A minibinder for glycine cleavage system H protein

The starting design is a 76-residue minibinder that lays two helices against glycine cleavage system H protein from the Terrabacteria group. All structures and binding outcomes here are computed, not measured.

Target: MYPDDLRYTAEHEWVRSPGETEGSVRVGITHFAQEQLGDIVYVQLPAVGDELTAGGVCGELESTKSVSELFAPLTGTVTARNDELDAAPEQVNADPYGAGWMIEIVPADPGAVDQLLTADDYRSQVEG

Starting design: SYRERQRILKETAYDIIYILMRILGRHHKNPEAQRLKKRVRELLREVRDGEDVSLAAVEELIELIEEVARFARENQ

Computed backbone of the complex, before any changes:
């Protein structure tokens, strides 16, 4: 399950371009990542206005089985966060590419999205 | 066997913890719910990271069930 219209990181984040507003991108974790984590009970996300550095830790996911860090896929500024995950973190498991979205960011470099993995490259990395 | 009983205890504890977190999530903005969620998460880590489920962990789980049930009744 690797939507072709997304870009990916080696740390199992997906990026949808554009996000809800022009210039932003939407970020979450992949179907593979949520399967490996198991039942998500808690999500900690950065605040709107926070500045992120690509590859840096920006959040935390806790499941019954483990704790995982959320890594920023791109350098940029957080412009939205999914507050519904405070009440219903299980949406990350149920709909990782939809309702389970986590943050939106405006990249410092709009071209950086094109440097992320394609679905085929990500699938090869996960399966290979 | 002892290992099988411990496995069942952990799985049961995980299921109950998940339910408690779901109940408390409905009241996310309530400070008492936030305090209880913190305690439930602390118990989760103890159960997950420990080799065996201790008597103390079982006792805390039972207490949390009672406290969350009372909270839910009071905050319908």
């Amino acid at each position: 399950m690797y939507p072709d219209d997304l870009r990916y990181t080696a740390e199992h984040e997906w990026v949808r371009s554009p996000g809800e507003t022009e210039g932003s991108v939407r970020v979450g974790i992949t179907h593979f990542a949520q399967e490996q984590l198991g039942d998500i009970v808690y999500v900690q996300l950065p605040a709107v206005g926070d500045e992120l550095t690509a590859g840096g830790v920006c959040g935390e996911l806790e499941s019954t089985k483990s704790v995982s860090e959320l890594f920023a896929p791109l350098t940029g500024t957080v412009t939205a966060r999914n507050d519904e995950l405070d009440a219903a973190p299980e949406q990350v498991n149920a709909d990782p590419y939809g309702a389970g979205w986590m943050i939106e960011i405006v990249p410092a470099d709009p071209g950086a999205v094109d440097q992320l993995l394609t679905a085929d490259d990500y699938r090869s990395q996960v399966e290979g | 066997s002892y290992r099988e009983r411990q496995r069942i205890l952990k799985e049961t504890a995980y299921d109950i913890i998940y339910i408690l977190m779901r109940i408390l999530g409905r009241h996310h903005k309530n400070p008492e719910a936030q305090r209880l969620k913190k305690r439930v998460r602390e118990l989760l880590r103890e159960v997950r990271d420990g080799e065996d489920v201790s008597l103390a962990a079982v006792e805390e789980l039972i207490e949390l069930i009672e406290e969350v049930a009372r909270f839910a009744r009071e905050n319908q």

On binder helix 1, Y14 rests on target T64, Y18 and M21 cover target V41, and R22 pairs with target E90. Binder H28 and K37 meet target D86. On helix 2, R41, R45 and R48 form salt bridges with E62 on a target strand, with binder L44 alongside. Each step edits the baseline, the best design so far.

Step 1. Problem: If we introduce Y18A and Q34K, should we expect the binder to improve? Solution: No, expect a decline. Alanine removes the ring lying against target D39 and V41, while binder Q34 has no stable contact to lose. Lost packing is a plausible cause, but the edits come together and the variant cannot be placed reliably.

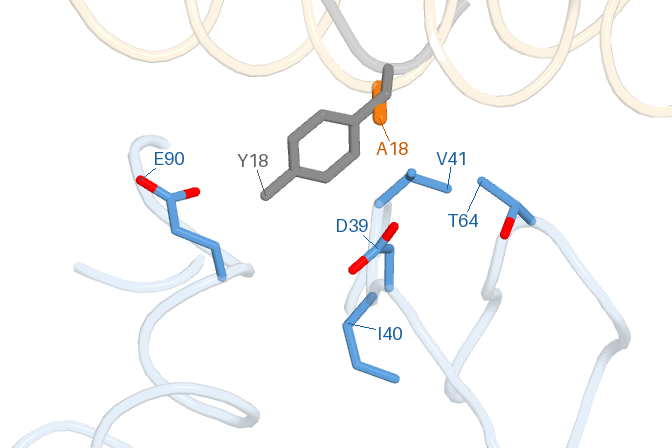
Y18A near target D39, V41 and T64, with the old side chain gray, the new one orange and target residues blue. Dashes in these pictures mark polar contacts in a single prediction; the text counts only contacts that most of the models share.

Step 2. Problem: How do L44F and R45F change affinity for the target? Solution: They are predicted to lower it sharply. In the baseline, L44 fits against target E62 and T64, and R45 pairs with that glutamate. Two bulky, uncharged rings probably suit this polar patch poorly, though no dependable pose emerges to show how.

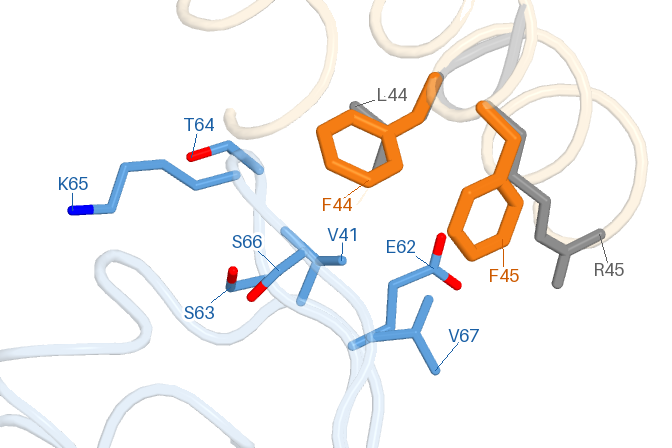
L44F and R45F overlaid on the earlier pose, near target E62, S63 and T64.

Step 3. Problem: What is the impact of Y18V and R22Q on binding strength? Solution: Predicted binding strength increases, and this becomes the baseline. Valine only grazes target D39, V41 and T64, and glutamine gives up the salt bridge to target E90. These lighter contacts do not explain the gain, and neither edit can claim it alone.

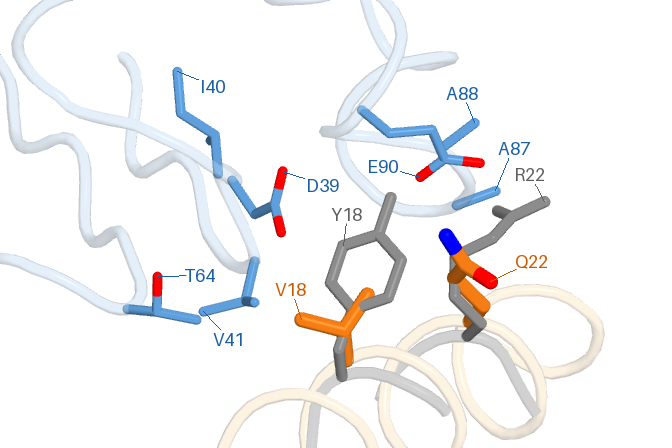
Y18V and R22Q near target D39, V41, T64 and E90.

Step 4. Problem: What would you expect if Q22H and L44M were applied? Solution: Expect weaker binding. Histidine gains a hydrogen bond to target E90, and methionine reaches target V41 and S63 while keeping leucine's partners. The added contacts leave the decline unexplained, a reminder that touching more of the target need not help.

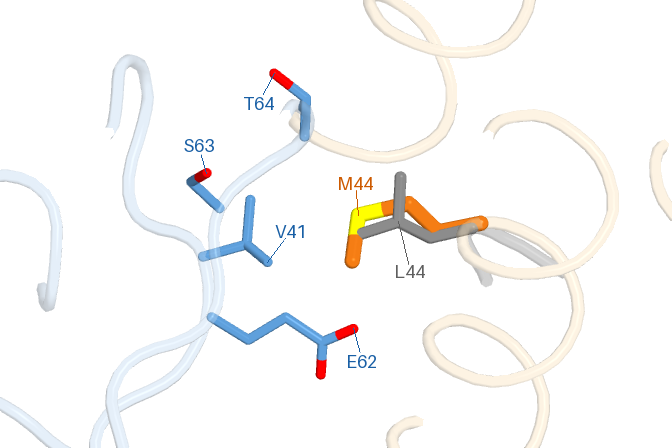
L44M near target V41, E62, S63 and T64.

Step 5. Problem: Should we expect G25Q and R41A to improve the binder? Solution: No, expect a steep decline. Alanine cannot reproduce R41's packing on target Y42 or its salt bridges to target E60 and E62. Glutamine adds bulk where glycine skims target D86 and A87. Either could hurt, and the variant's placement is uncertain.

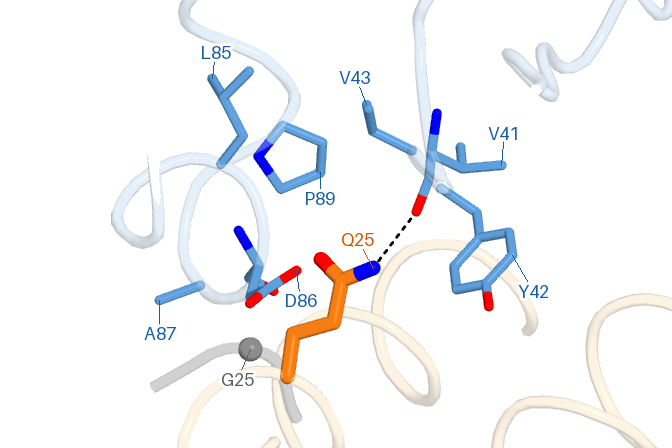
G25Q near target V41, D86, A87 and P89.

Step 6. Problem: How do V18S and R26P change affinity? Solution: Predicted affinity falls greatly, with no reliable pose. Serine puts a hydroxyl where valine lightly meets target V41. Binder R26 only brushes target A87, but proline lacks the backbone hydrogen a helix needs and may distort helix 1. The two effects cannot be separated.

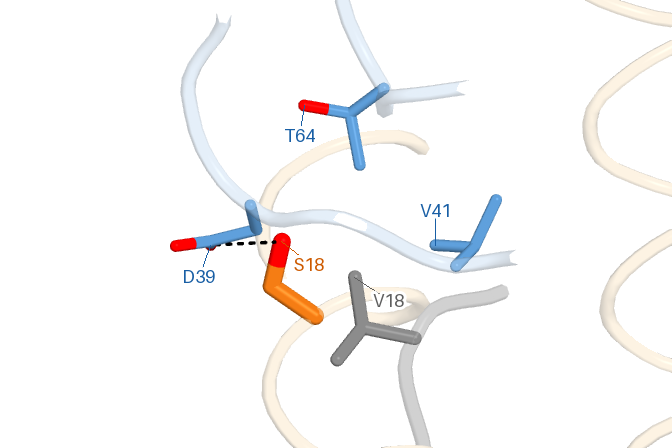
V18S near target D39, V41 and T64.

Step 7. Problem: What does G25N do to binding strength? Solution: Predicted binding strength increases greatly, and N25 joins the baseline. Glycine, on helix 1, hardly reaches target D86 and A87. Asparagine hydrogen-bonds to the backbone of target V41 and settles against target A87 and P89. Its short amide seems to fill a gap while satisfying an exposed backbone group.

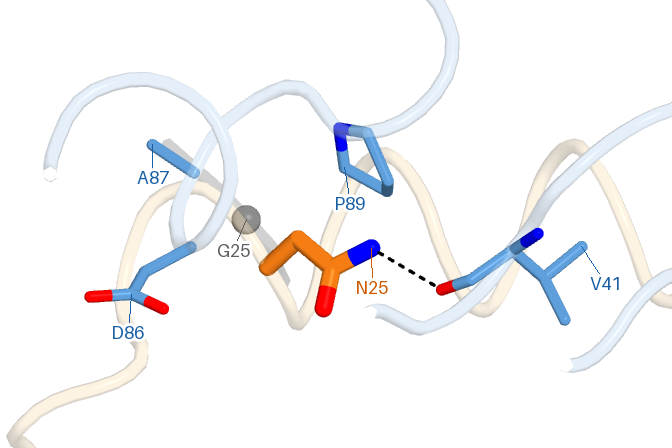
G25N near target V41, D86, A87 and P89.

Step 8. Problem: What would you expect from R26K? Solution: Expect roughly unchanged binding. Both side chains are long and positive, and both make only glancing contact with target A87, so this helix 1 position probably contributes little directly. The baseline keeps R26.

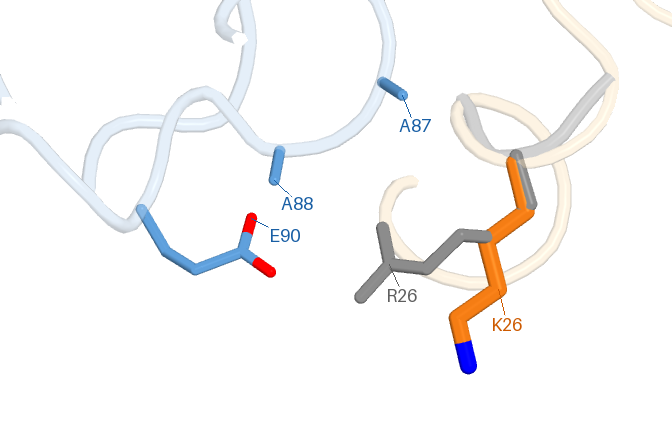
R26K near target A87, A88 and E90.

Step 9. Problem: If we introduce R41K and L44N, should the binder improve? Solution: No, expect a large decline. Lysine keeps the salt bridge to target E62 but loses target E60 and Y42. Asparagine leaves E62 and hydrogen-bonds to the target's T64 backbone. Binder R45 and R48 also lose their salt bridges. New contacts from binder E11, Y14 and I17 to the target loop at T64 and K65 apparently cannot compensate.

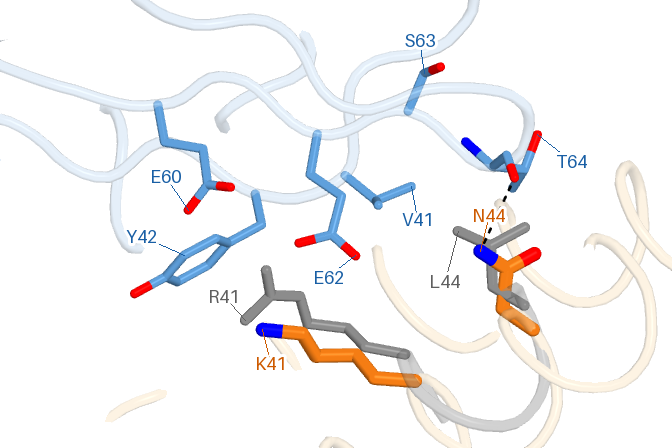
R41K and L44N near target Y42, E60, E62 and T64.

Step 10. Problem: How do A13V and Q22K change affinity? Solution: They are predicted to leave it about the same, and neither is kept. Binder position 13 makes no lasting contact with either side chain. Lysine lies against target E90 more fully than glutamine does, but forms no salt bridge despite the opposite charges.

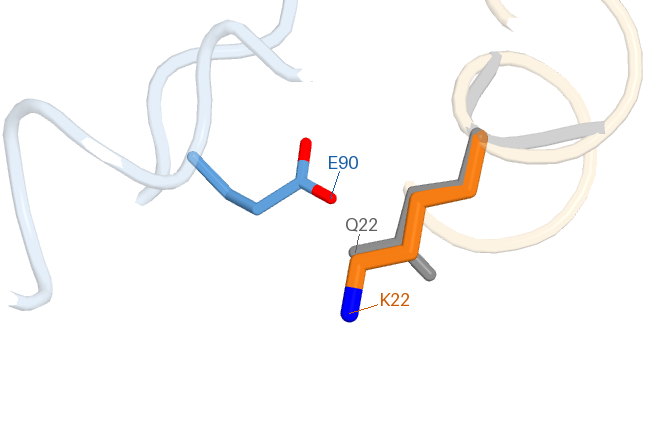
Q22K near target E90.

Step 11. Problem: What is the impact of N25S on binding strength? Solution: Predicted binding strength decreases. Serine still meets target A87 but loses target P89 and the hydrogen bond to the target's V41 backbone. Polarity alone seems insufficient here, since serine is probably too short to span the gap.

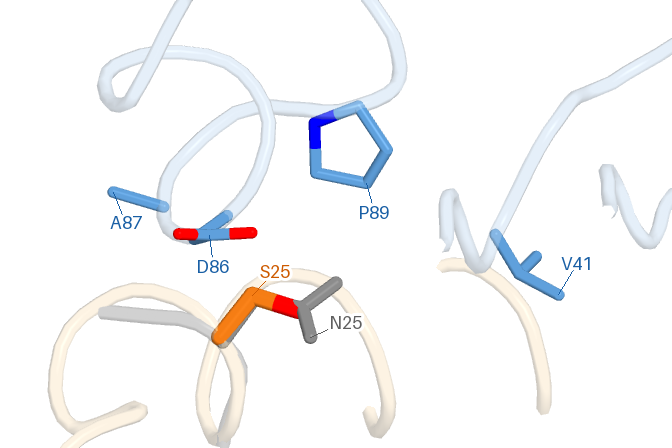
N25S near target V41, A87 and P89.

Step 12. Problem: What would you expect if R41K and L44G were applied? Solution: Expect much weaker binding. Lysine again holds only target E62, and glycine scarcely reaches target T64. Binder I17 gains contact with T64, but R45 and R48 lose their salt bridges and R48 its hydrogen bond to target S63. As in step 9, the pair appears to unsettle its helix 2 neighbors.

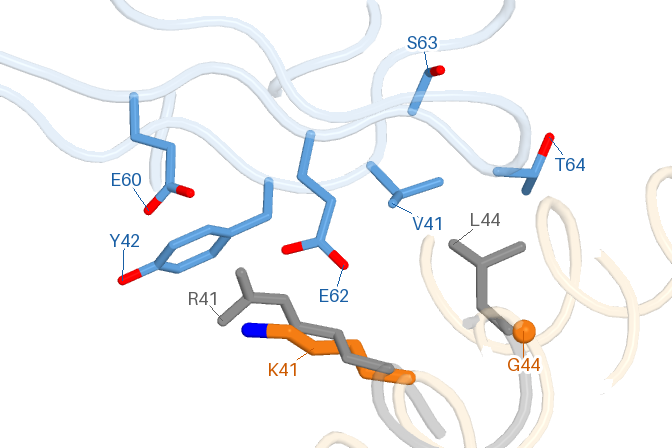
R41K and L44G near target Y42, E60, E62 and T64.

Step 13. Problem: Should we expect an improvement from R48L? Solution: No, expect a severe decline. Arginine pairs with target E62, hydrogen-bonds to the backbone of target S63 and lies along target K65 and S66. Leucine, shorter and nonpolar, keeps none of this. Binder R41 also loses target E60, and L44 loses target E62, suggesting that R48 helps seat helix 2.

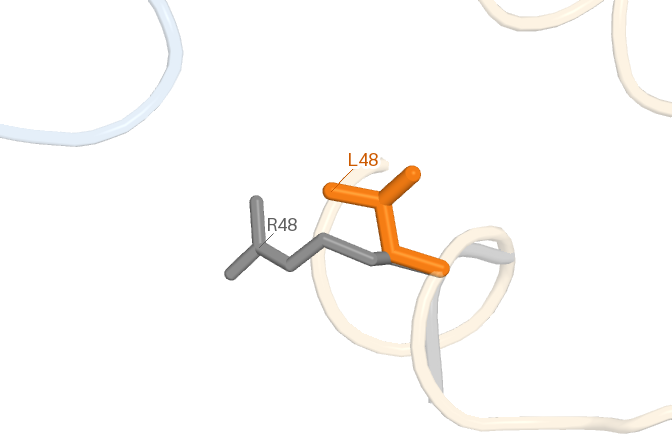
R48L, with the old binder overlaid on the new pose and no target residue close enough to draw.

Step 14. Problem: How do Y2H and Q22R change affinity? Solution: Predicted affinity hardly moves, so the baseline stands. Binder position 2 has no consistent target contact before or after. Arginine rests against target E90 without a salt bridge, much as lysine does in step 10.

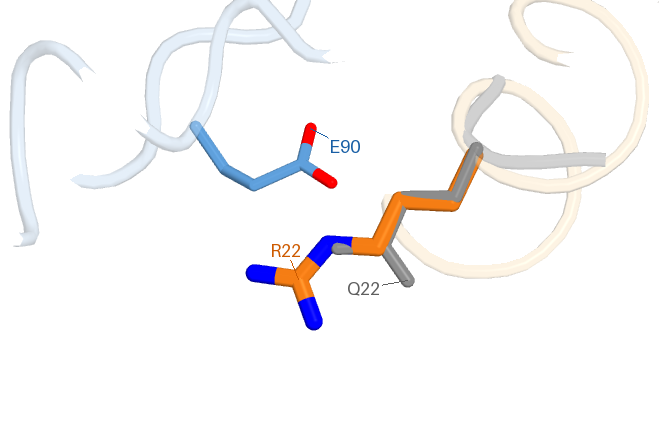
Q22R near target E90.

Step 15. Problem: What effect does R41Y have on binding strength? Solution: Modelled binding strength decreases sharply. Tyrosine leans on target E62, but both of arginine's salt bridges and its contact with target Y42 disappear, and binder L44 slips off E62. This single edit suggests that bulk cannot replace arginine's charge and reach beside the acidic strand.

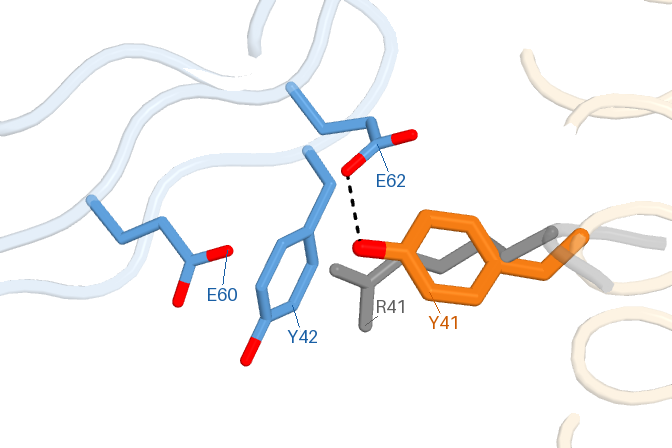
R41Y near target Y42, E60 and E62.

Step 16. Problem: What would you expect from M21Q? Solution: Expect far weaker binding. Glutamine still sits against target V41, but binder N25, one helical turn away, loses its hydrogen bond to that residue's backbone. Nonpolar methionine probably suits the valine better than an amide does, and may help hold N25 in position.

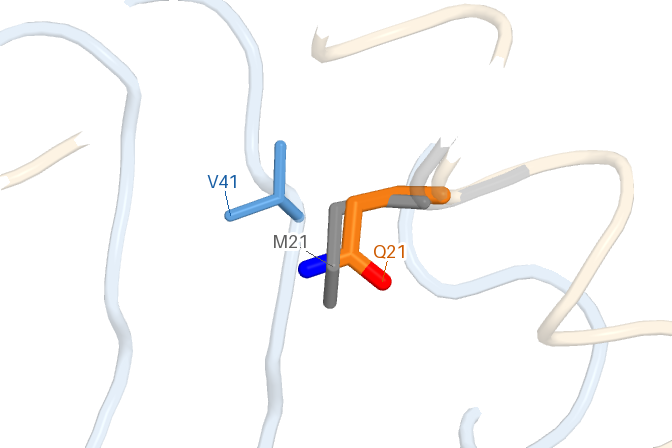
M21Q near target V41.

Step 17. Problem: If we introduce Y14L and Q22R, should we expect the binder to improve? Solution: Yes, improvement is expected, and both are kept. Leucine touches target T64 more lightly than tyrosine, binder R48 gains contact with T64, and R22 lies against target E90. The smaller residue may leave room for R48. Step 14 hints that Q22R does little, but neither edit is tried alone.

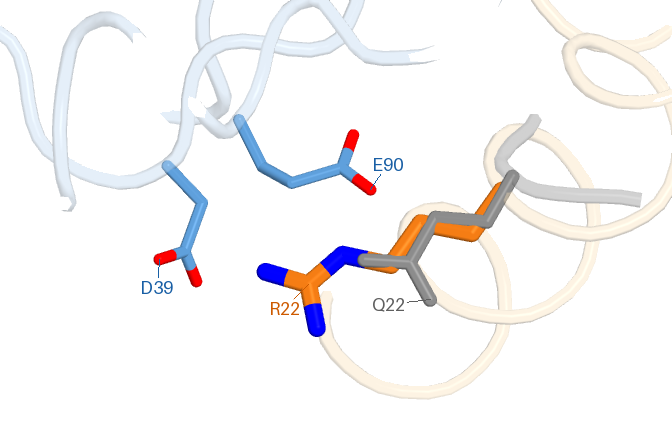
Q22R near target D39 and E90.

The best design is the one from step 17, predicted to bind far better than the start. It carries Y14L, Y18V and G25N, with position 22 back at arginine, and its interface is modelled with confidence.

Final design: SYRERQRILKETALDIIVILMRILNRHHKNPEAQRLKKRVRELLREVRDGEDVSLAAVEELIELIEEVARFARENQ

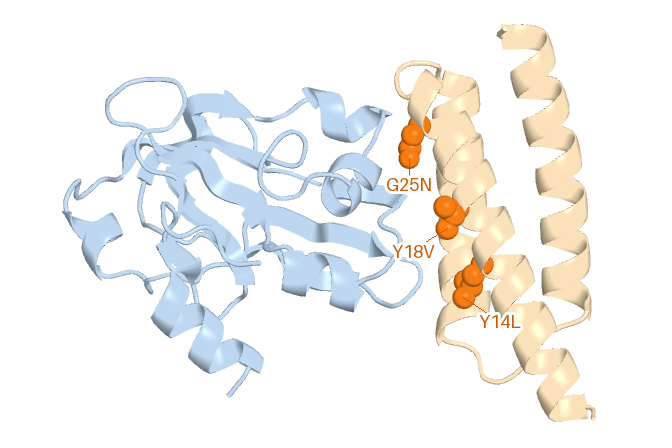
The final complex, with the target pale blue, the binder pale orange and side chains that differ from the start as orange spheres.

Against this target, the predictions favor arginines at binder positions 41, 45 and 48 around target E62, with R41 also reaching target Y42 and E60, and R48 the backbone of target S63. Single edits support R41 and R48, while the case for R45 and the neighboring L44 rests on paired edits. On helix 1, they favor nonpolar M21 against target V41 and N25 hydrogen-bonded to its backbone. Modest aliphatic side chains suit binder positions 14 and 18 in the combinations tried, and position 22 appears to accept glutamine, lysine or arginine.

The predictions argue against uncharged replacements for the three helix 2 arginines, an amide at binder position 21 and a side chain too short at 25. With less certainty, they also disfavor replacing L44, shrinking position 18 to alanine or serine, and putting proline in helix 1.